The surface we were covering was a patch of helices, oily in the middle and charged or polar around its edges. It belonged to an Hpt domain-containing protein from Micrococcaceae. Hpt domains are best known for passing phosphate groups along bacterial signalling relays. The binder was a nanobody, a single small antibody domain that reaches its target mainly through three loops, CDR1, CDR2 and CDR3. Every structure and every outcome here was computed, not measured, and any of them could be wrong.

Target sequence: MPEEALFDPQIIHTLAANLGNKALAYRFLSDYLDLLPRRKSRIIDALGDRDPEVAMDAILSLKITSAMVGAQDAENRCRILQSLVTQGNLGTAALEATALGNSIDALAADAQQILTFHDLLSPGGG

Starting nanobody: QVQLQESGGGLVQAGGSLRLSCAASGTDESPKLMGWYRQAPGKERELVAGILLDVLTMYADSVKSRFTISRDNAKNTVYLQMNSLKPEDTAVYYCAADHFRGDGLDYWGQGTQVTVSS

Predicted starting complex, target first:
């Protein structure tokens, strides 16, 4: 089955247009990417510790930030994790969190290509 | 440490309006992302609205055109204006914030109850 798109770049383009500043918009995307490994690990660790309260807080944090930068795959995986934790299905949630970890590299690679192209095309770089 | 204080909840009749406020304290730095979640009994906590860098807003489909998120940077406060309220909007509403620092911390408020009667 086709996978969902990893990013909707229109969201970052809309942010850039509303700010009147492409560099700020893409810096926000870069900040999001820099935090992904730590935020992912918080989810995995909380589920491994069987701590649904901490897991839910970590999942919801990643979900909203992924939505706001257009990281659709990460947002969708967080939606699935949220549902599993709410149902008390922590074992399946831990498996899905591992799958999220595996998808983060693909997400980062796609987003870095977007950032690299904009750095090459942007006159200030910043 | 950052603290979030929600206010403005209460009981209102269907069709009415409420404005929720969330004041951030404990730092001079304004969060880059602020948002509102809600949770009704027996349901998952869901995103209601978010505002990023004071310009990009996002809304759940169920509240589009009825709710407006806004921010007053001078007061370090985010608002949720809720119009044309329906009984299905009944929930505890939570404020959340993210500064996008290296620490990666999230902050949640205690929640404020909104009850919409028929």
């Amino acid at each position: 089955m086709p996978e969902e798109a990893l990013f909707d770049p229109q969201i970052i383009h809309t942010l850039a247009a509303n700010l009147g500043n492409k560099a700020l918009a893409y810096r926000f995307l870069s900040d999001y990417l820099d935090l992904l490994p730590r935020r992912k690990s918080r989810i995995i660790d909380a589920l491994g510790d069987r701590d649904p309260e901490v897991a839910m807080d970590a999942i919801l944090s990643l979900k909203i930030t992924s939505a706001m930068v257009g990281a659709q795959d990460a947002e969708n995986r967080c939606r699935i994790l949220q549902s599993l934790v709410t149902q008390g299905n922590l074992g399946t949630a831990a498996l899905e969190a591992t799958a999220l970890g595996n998808s983060i590299d693909a997400l980062a690679a796609d987003a870095q290509q977007i950032l690299t192209f904009h750095d090459l095309l942007s006159p200030g770089g910043g | 440490q950052v603290q979030l204080q929600e206010s403005g909840g209460g009981l209102v009749q269907a069709g009415g309006s409420l404005r929720l406020s969330c004041a951030a304290s404990g730092t001079d730095e304004s969060p880059k992302l602020m948002g509102w979640y809600r949770q009704a009994p027996g349901k998952e906590r869901e995103l209601v609205a978010g505002i990023l860098l004071d310009v990009l807003t996002m809304y759940a489909d169920s509240v589009k055109s009825r709710f407006t998120i806004s921010r007053d940077n001078a007061k370090n406060t985010v608002y949720l204006q809720m119009n044309s309220l329906k009984p299905e909007d009944t929930a505890v509403y939570y404020c959340a914030a993210d500064h996008f620092r290296g620490d990666g911390l999230d902050y949640w408020g205690q929640g404020t109850q909104v009850t919409v009667s028929s």

Numbering simply ran along each chain as shown. On the target, the oily center included Leu15, Leu19, Leu24, Phe28, Leu35, Ile64 and Met68. Arg38, Arg39 and Arg42 supplied positive charge, Asp31 and Asp57 negative charge, and Asn18, Ser61, Gln82, Ser83 and Thr86 polar groups.

In the starting model, the binder's CDR2 lay over Leu15, Leu19 and Met68. Its CDR3 reached Phe28, Leu35 and the arginines, and CDR1 added Leu33 against Ile64, Thr65 and Met68. Framework residues held the side near the target's Leu60 and Gln82. Each candidate was one swap on the best design so far, which I'll call the baseline.

## Candidate 1: L56Y

This swap put tyrosine in place of leucine at position 56, in the binder's CDR2. Computed binding went up, and the candidate became the new baseline.

Leu56 had touched only the target's Leu15. Tyr56 kept that contact and added Asn18, Leu19 and Met68, with hydrogen bonds to Asn18 and to the backbone of Met68. A likely reason is that tyrosine offers both an aromatic ring for oily neighbors and a hydroxyl for polar ones, and this spot had both.

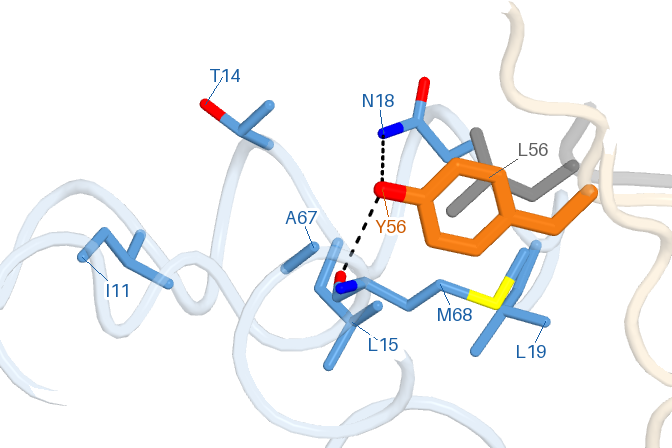
L56Y in close-up, with the old side chain in gray, the new one in orange and target residues including Leu15, Asn18, Leu19 and Met68 in blue. Throughout, dashed lines are the polar contacts of just the one model drawn; the description keeps to bonds found in a majority of the models.

## Candidate 2: I51Y

Next came tyrosine for isoleucine at position 51, also in CDR2. Computed binding fell sharply, so the baseline stayed as it was.

Ile51 had made only slight contact with the target's Met68. With Tyr51, the model no longer gave a dependable placement of the binder, so there were no new contacts to interpret. The larger, more polar side chain may have been hard to accommodate here, but the old contacts alone don't explain so large a loss.

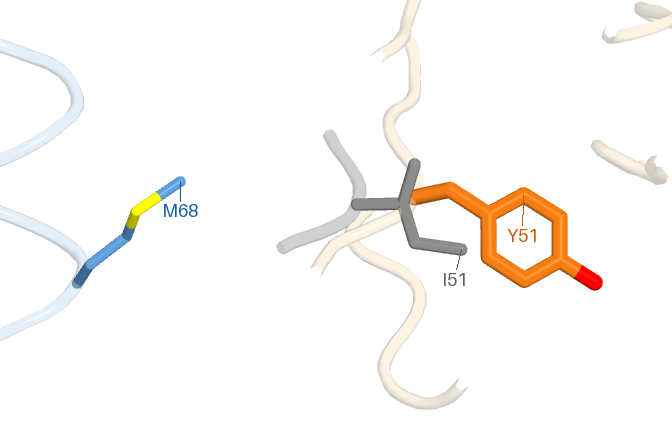
I51Y in close-up, with the target's Met68.

## Candidate 3: L52S

One position along CDR2, this candidate carried serine in place of leucine. The result was a large predicted loss, and the swap was not kept.

Leu52 had rested against three oily target residues: Leu19, Phe28 and Met68. Ser52 left the model without a trustworthy binding arrangement. Serine is small and polar, so the likeliest reading is that it could not replace the oily contact leucine had provided.

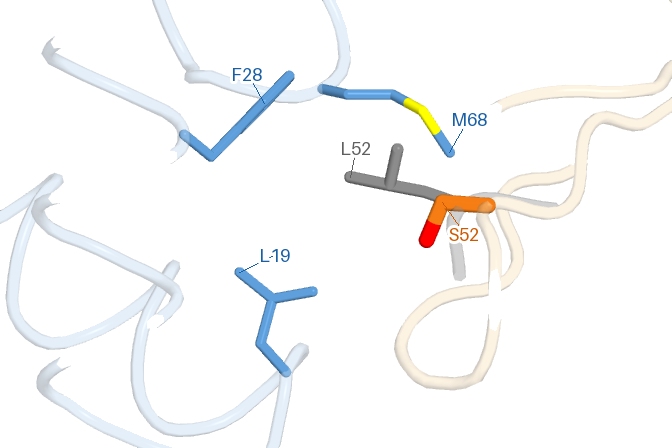
L52S laid onto the earlier design's pose, with the target's Leu19, Phe28 and Met68.

## Candidate 4: G50L

Here leucine replaced glycine at position 50, near the start of the same CDR2 stretch. Computed binding dropped a long way, and the baseline held.

Gly50 had only brushed the target's Met68. Leu50 was oily, which might seem to suit that neighbor, yet the model lost its confident placement. Glycine has no side chain beyond a hydrogen, so added bulk is a plausible culprit, though the contacts can't confirm it.

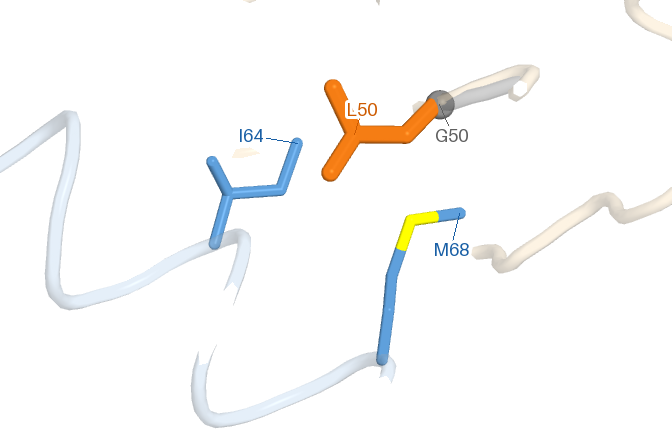
G50L laid onto the earlier design's pose, with the target's Ile64 and Met68.

## Candidate 5: L33I

Moving to CDR1, this swap exchanged leucine for isoleucine at position 33. Computed binding was essentially unchanged, and the baseline was left alone.

Leu33 had sat against the target's Ile64 and Met68. Ile33 kept both and also reached Phe28 and Thr65. Elsewhere, the binder's Lys32 lost its salt bridge with the target's Asp31, and Tyr56 lost its hydrogen bond to the backbone of Met68. Those gains and losses may have roughly cancelled, which would fit two oily side chains of equal size trading places.

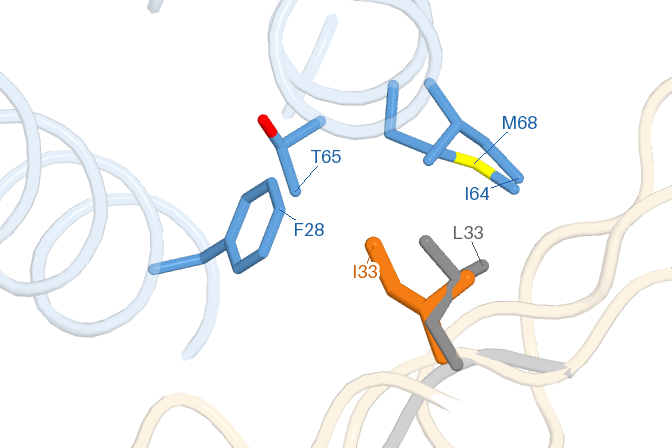
L33I in close-up, with the target's Phe28, Ile64, Thr65 and Met68.

## Candidate 6: F100M

This one replaced phenylalanine with methionine at position 100, in CDR3. It brought a predicted gain, and the swap was carried forward into the baseline.

Phe100 had been in contact with the target's Phe28, Asp31, Leu35 and Thr65. Met100 kept all four and added Tyr32. Away from the swap, the binder's Asp106 now formed a salt bridge with the target's Arg42. Methionine is oily and flexible, which may have helped it fit this mixed set of neighbors, but the contacts don't show how much of the gain came from the distant salt bridge.

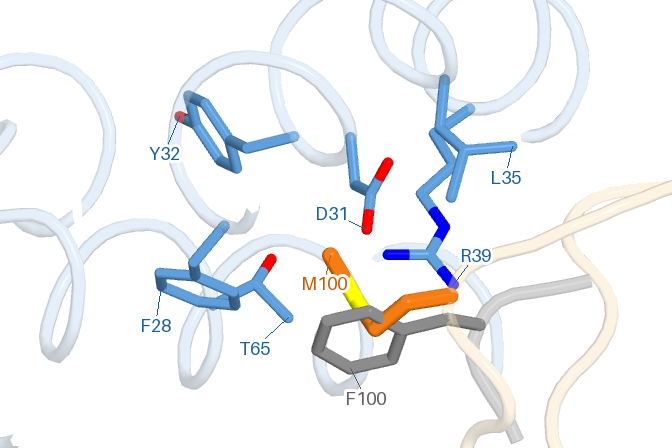
F100M in close-up, with target residues including Phe28, Asp31, Tyr32, Leu35 and Thr65.

## Candidate 7: D98Q

Still in CDR3, glutamine took the place of aspartate at position 98. The predicted loss was large, and the baseline did not change.

Asp98 had formed a salt bridge with the target's Arg39 and a hydrogen bond to Ser61. With Gln98, no reliable binding arrangement emerged. Glutamine is polar but uncharged, so it could not supply the negative partner that Arg39 had been facing.

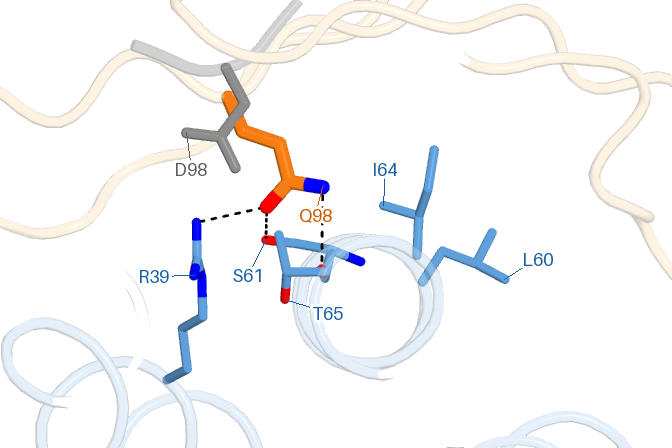
D98Q in close-up, with target residues including Arg39, Ser61 and Thr65.

## Candidate 8: L52F

Back at position 52 in CDR2, the incoming residue was phenylalanine. Computed binding went down, plainly but less drastically than it had with serine there, and leucine stayed.

Leu52 had touched the target's Leu19, Phe28 and Met68. Phe52 kept the first two and lost Met68. So an oily side chain alone was not enough; the larger aromatic ring probably suited this spot less well than leucine.

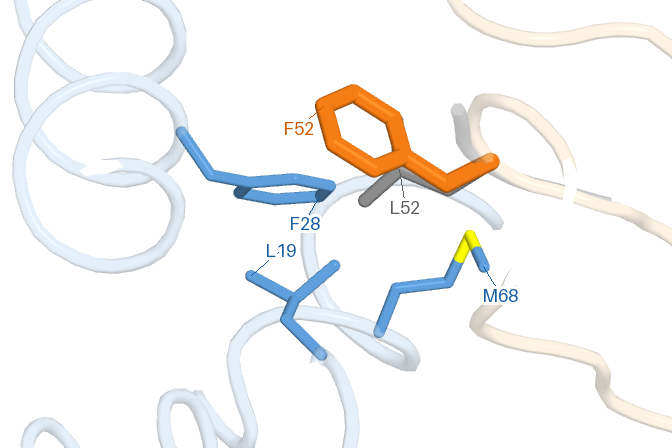
L52F in close-up, with the target's Leu19, Phe28 and Met68.

## Candidate 9: L33E

Position 33 in CDR1 came up again, this time with glutamate for leucine. Computed binding collapsed, and the swap was dropped.

The baseline's Leu33 had been nestled against the target's Ile64 and Met68. Glu33 gave no dependable pose. The natural inference is that a negative charge was a poor match for two oily neighbors.

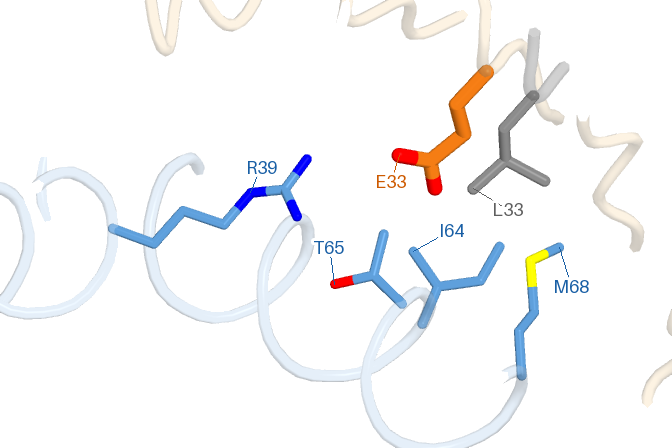
L33E in close-up, with the target's Arg39, Ile64, Thr65 and Met68.

## Candidate 10: D98R

At position 98 in CDR3, arginine now replaced aspartate. Again the predicted loss was large, and Asp98 remained in the baseline.

That aspartate had paired with the target's Arg39 and hydrogen-bonded to Ser61. Arg98 left the model without a confident placement. The swap reversed the charge, setting positive toward positive where there had been an attractive pair, and repulsion is the likely reason.

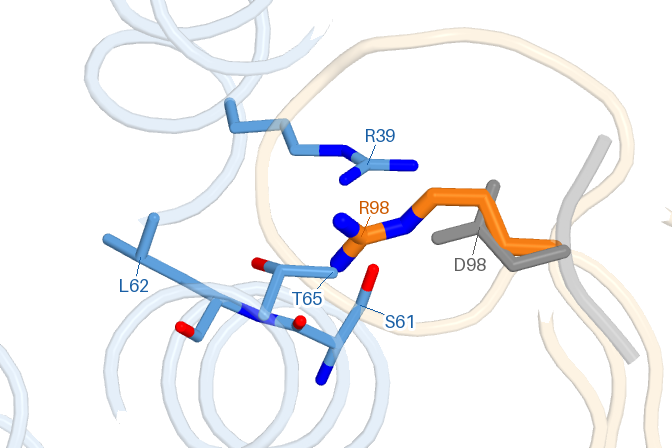
D98R laid onto the earlier design's pose, with target residues including Arg39, Ser61 and Thr65.

## Candidate 11: D98K

The same position then received lysine. Computed binding went far down once more, and the baseline was kept.

The contacts at stake were the same: the salt bridge to the target's Arg39 and the hydrogen bond to Ser61. Lys98 produced no trustworthy arrangement either. Lysine is also positively charged, so repulsion from Arg39 would explain this result too.

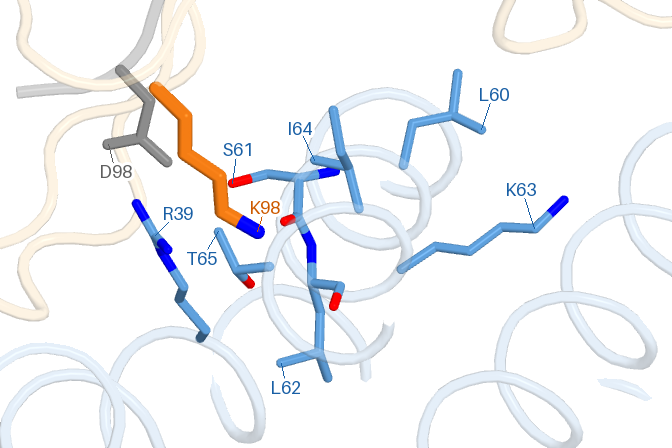
D98K laid onto the earlier design's pose, with target residues including Arg39, Ser61 and Ile64.

## Candidate 12: D106E

Further along CDR3, glutamate replaced aspartate at position 106. There was a predicted loss, clear but not extreme, and the swap was set aside.

Asp106 had formed a salt bridge with the target's Arg42 and touched Ser61. Glu106 still touched Ser61, but it lost Arg42 and came close to the target's Asp57, another negative charge. The extra length of glutamate may have turned a favorable charge pairing into an unfavorable one.

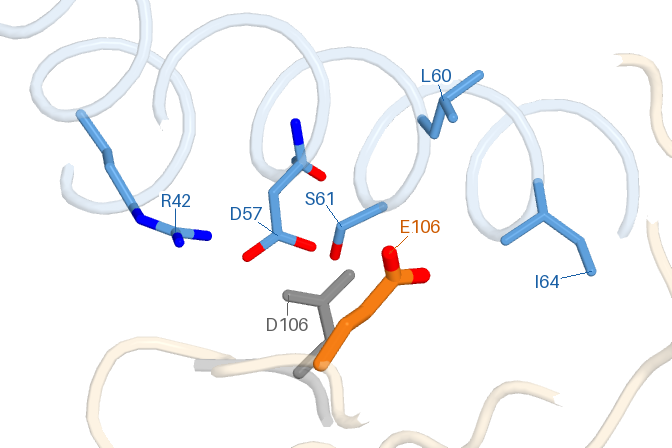
D106E in close-up, with target residues including Arg42, Asp57 and Ser61.

## Candidate 13: V55Y

In CDR2, tyrosine was swapped in for valine at position 55. Computed binding fell a long way, and valine stayed in the baseline.

Val55 had made a modest oily contact with the target's Leu19. Tyr55 gave no dependable pose. Tyrosine is much larger than valine, so crowding is a reasonable guess, but no contact in the model shows it.

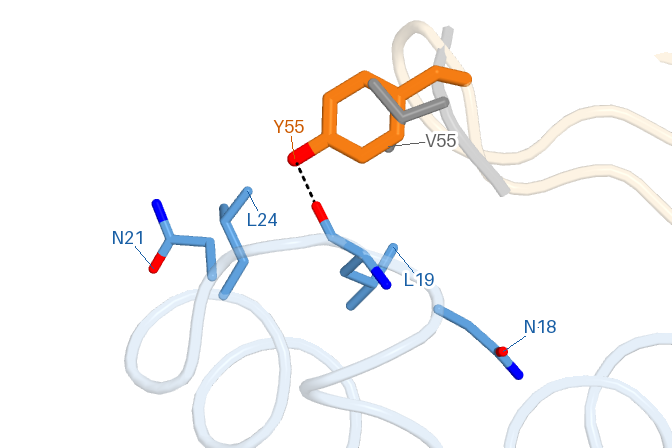
V55Y in close-up, with the target's Asn18, Leu19, Asn21 and Leu24.

## Candidate 14: I51F

Position 51 returned with phenylalanine for isoleucine. Computed binding went down, though less severely than with tyrosine there, and the baseline stood.

Ile51 had little contact with the target beyond a light touch on Met68, and Phe51 had no steady contact at all. Around it, the binder's Tyr37 shifted from the target's Leu60 to Ile64, Leu53 gained Phe28, Leu33 lost Ile64, and Glu44 lost Thr86. A bulkier ring may have disturbed its surroundings without earning any contact of its own.

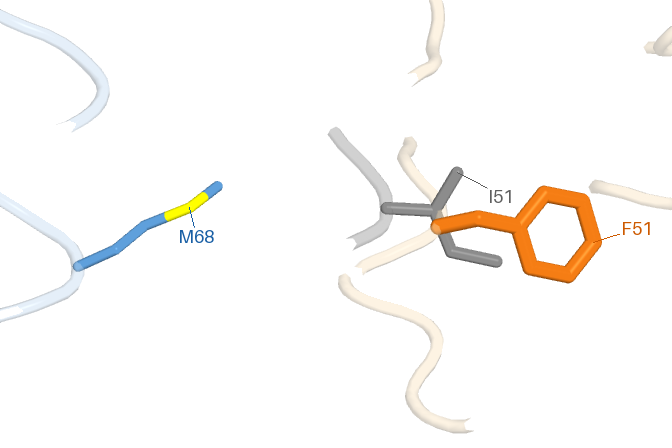
I51F in close-up, with the target's Met68.

## Candidate 15: L53Y

This candidate put tyrosine in place of leucine at position 53, in CDR2. Computed binding went up, and the swap joined the baseline.

Leu53 had touched the target's Leu19 and Leu24, and Tyr53 touched the same two. Elsewhere, the binder's Glu44 gained a hydrogen bond to the target's Thr86, while Asp106 lost its salt bridge with Arg42. Tyrosine's ring can still sit against oily leucines, but these contacts don't clearly explain the gain.

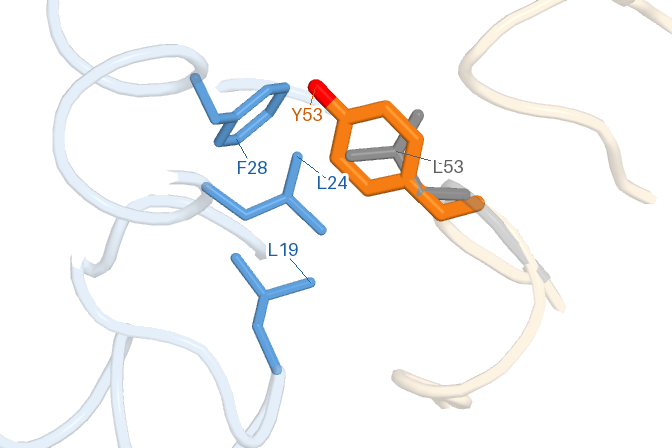
L53Y in close-up, with the target's Leu19, Leu24 and Phe28.

## Where the design ended up

The overall best was the last candidate, carrying L56Y, F100M and L53Y. Its computed binding was far better than the starting design's, and its predicted interface was confident.

Final nanobody: QVQLQESGGGLVQAGGSLRLSCAASGTDESPKLMGWYRQAPGKERELVAGILYDVYTMYADSVKSRFTISRDNAKNTVYLQMNSLKPEDTAVYYCAADHMRGDGLDYWGQGTQVTVSS

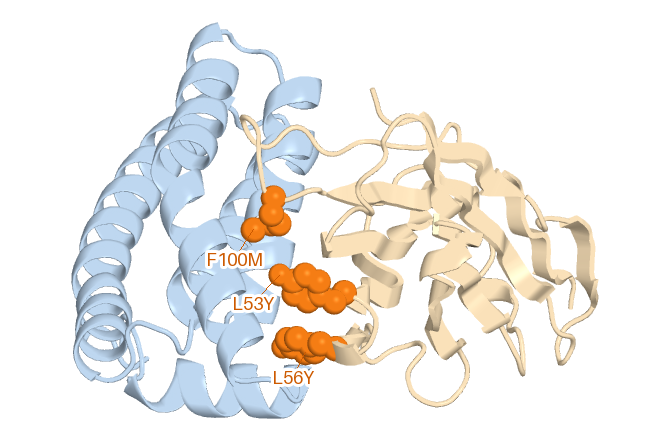
The whole final complex, with the target in pale blue, the binder in pale orange, and the side chains that differ from the start as orange spheres.

## What this surface wanted

The predictions favored an oily CDR2 with tyrosine at selected places. Position 56 favored tyrosine, which could meet the target's Leu15, Leu19 and Met68 while hydrogen-bonding to Asn18. Position 53 also favored tyrosine, against Leu19 and Leu24, for reasons less clear. That preference did not extend to positions 51 and 55, where tyrosine brought large predicted losses. Position 52 favored leucine over both serine and phenylalanine, and position 50 favored glycine over leucine.

In CDR1, position 33 called for an oily side chain beside Ile64 and Met68: leucine and isoleucine were about equal, and glutamate was strongly disfavored.

In CDR3, position 100 favored methionine over phenylalanine. Position 98 favored aspartate facing the target's Arg39; neutral and positive replacements both fared badly. Position 106 favored aspartate over the longer glutamate, which came near Asp57. Its salt bridge with Arg42 came and went, but the final model kept a hydrogen bond to Ser61.

Framework residues Tyr37, Glu44, Arg45, Leu47 and Trp108 touched the target in both the first and final models. None was swapped, so their importance remained untested.

For a new binder to this patch, then, the predictions favored oily side chains over the helical center, a negative charge facing Arg39, and tyrosine only where the model accommodated it. They warned against charge in the oily center, positive charge near Arg39, and added bulk at positions 50, 51 and 55.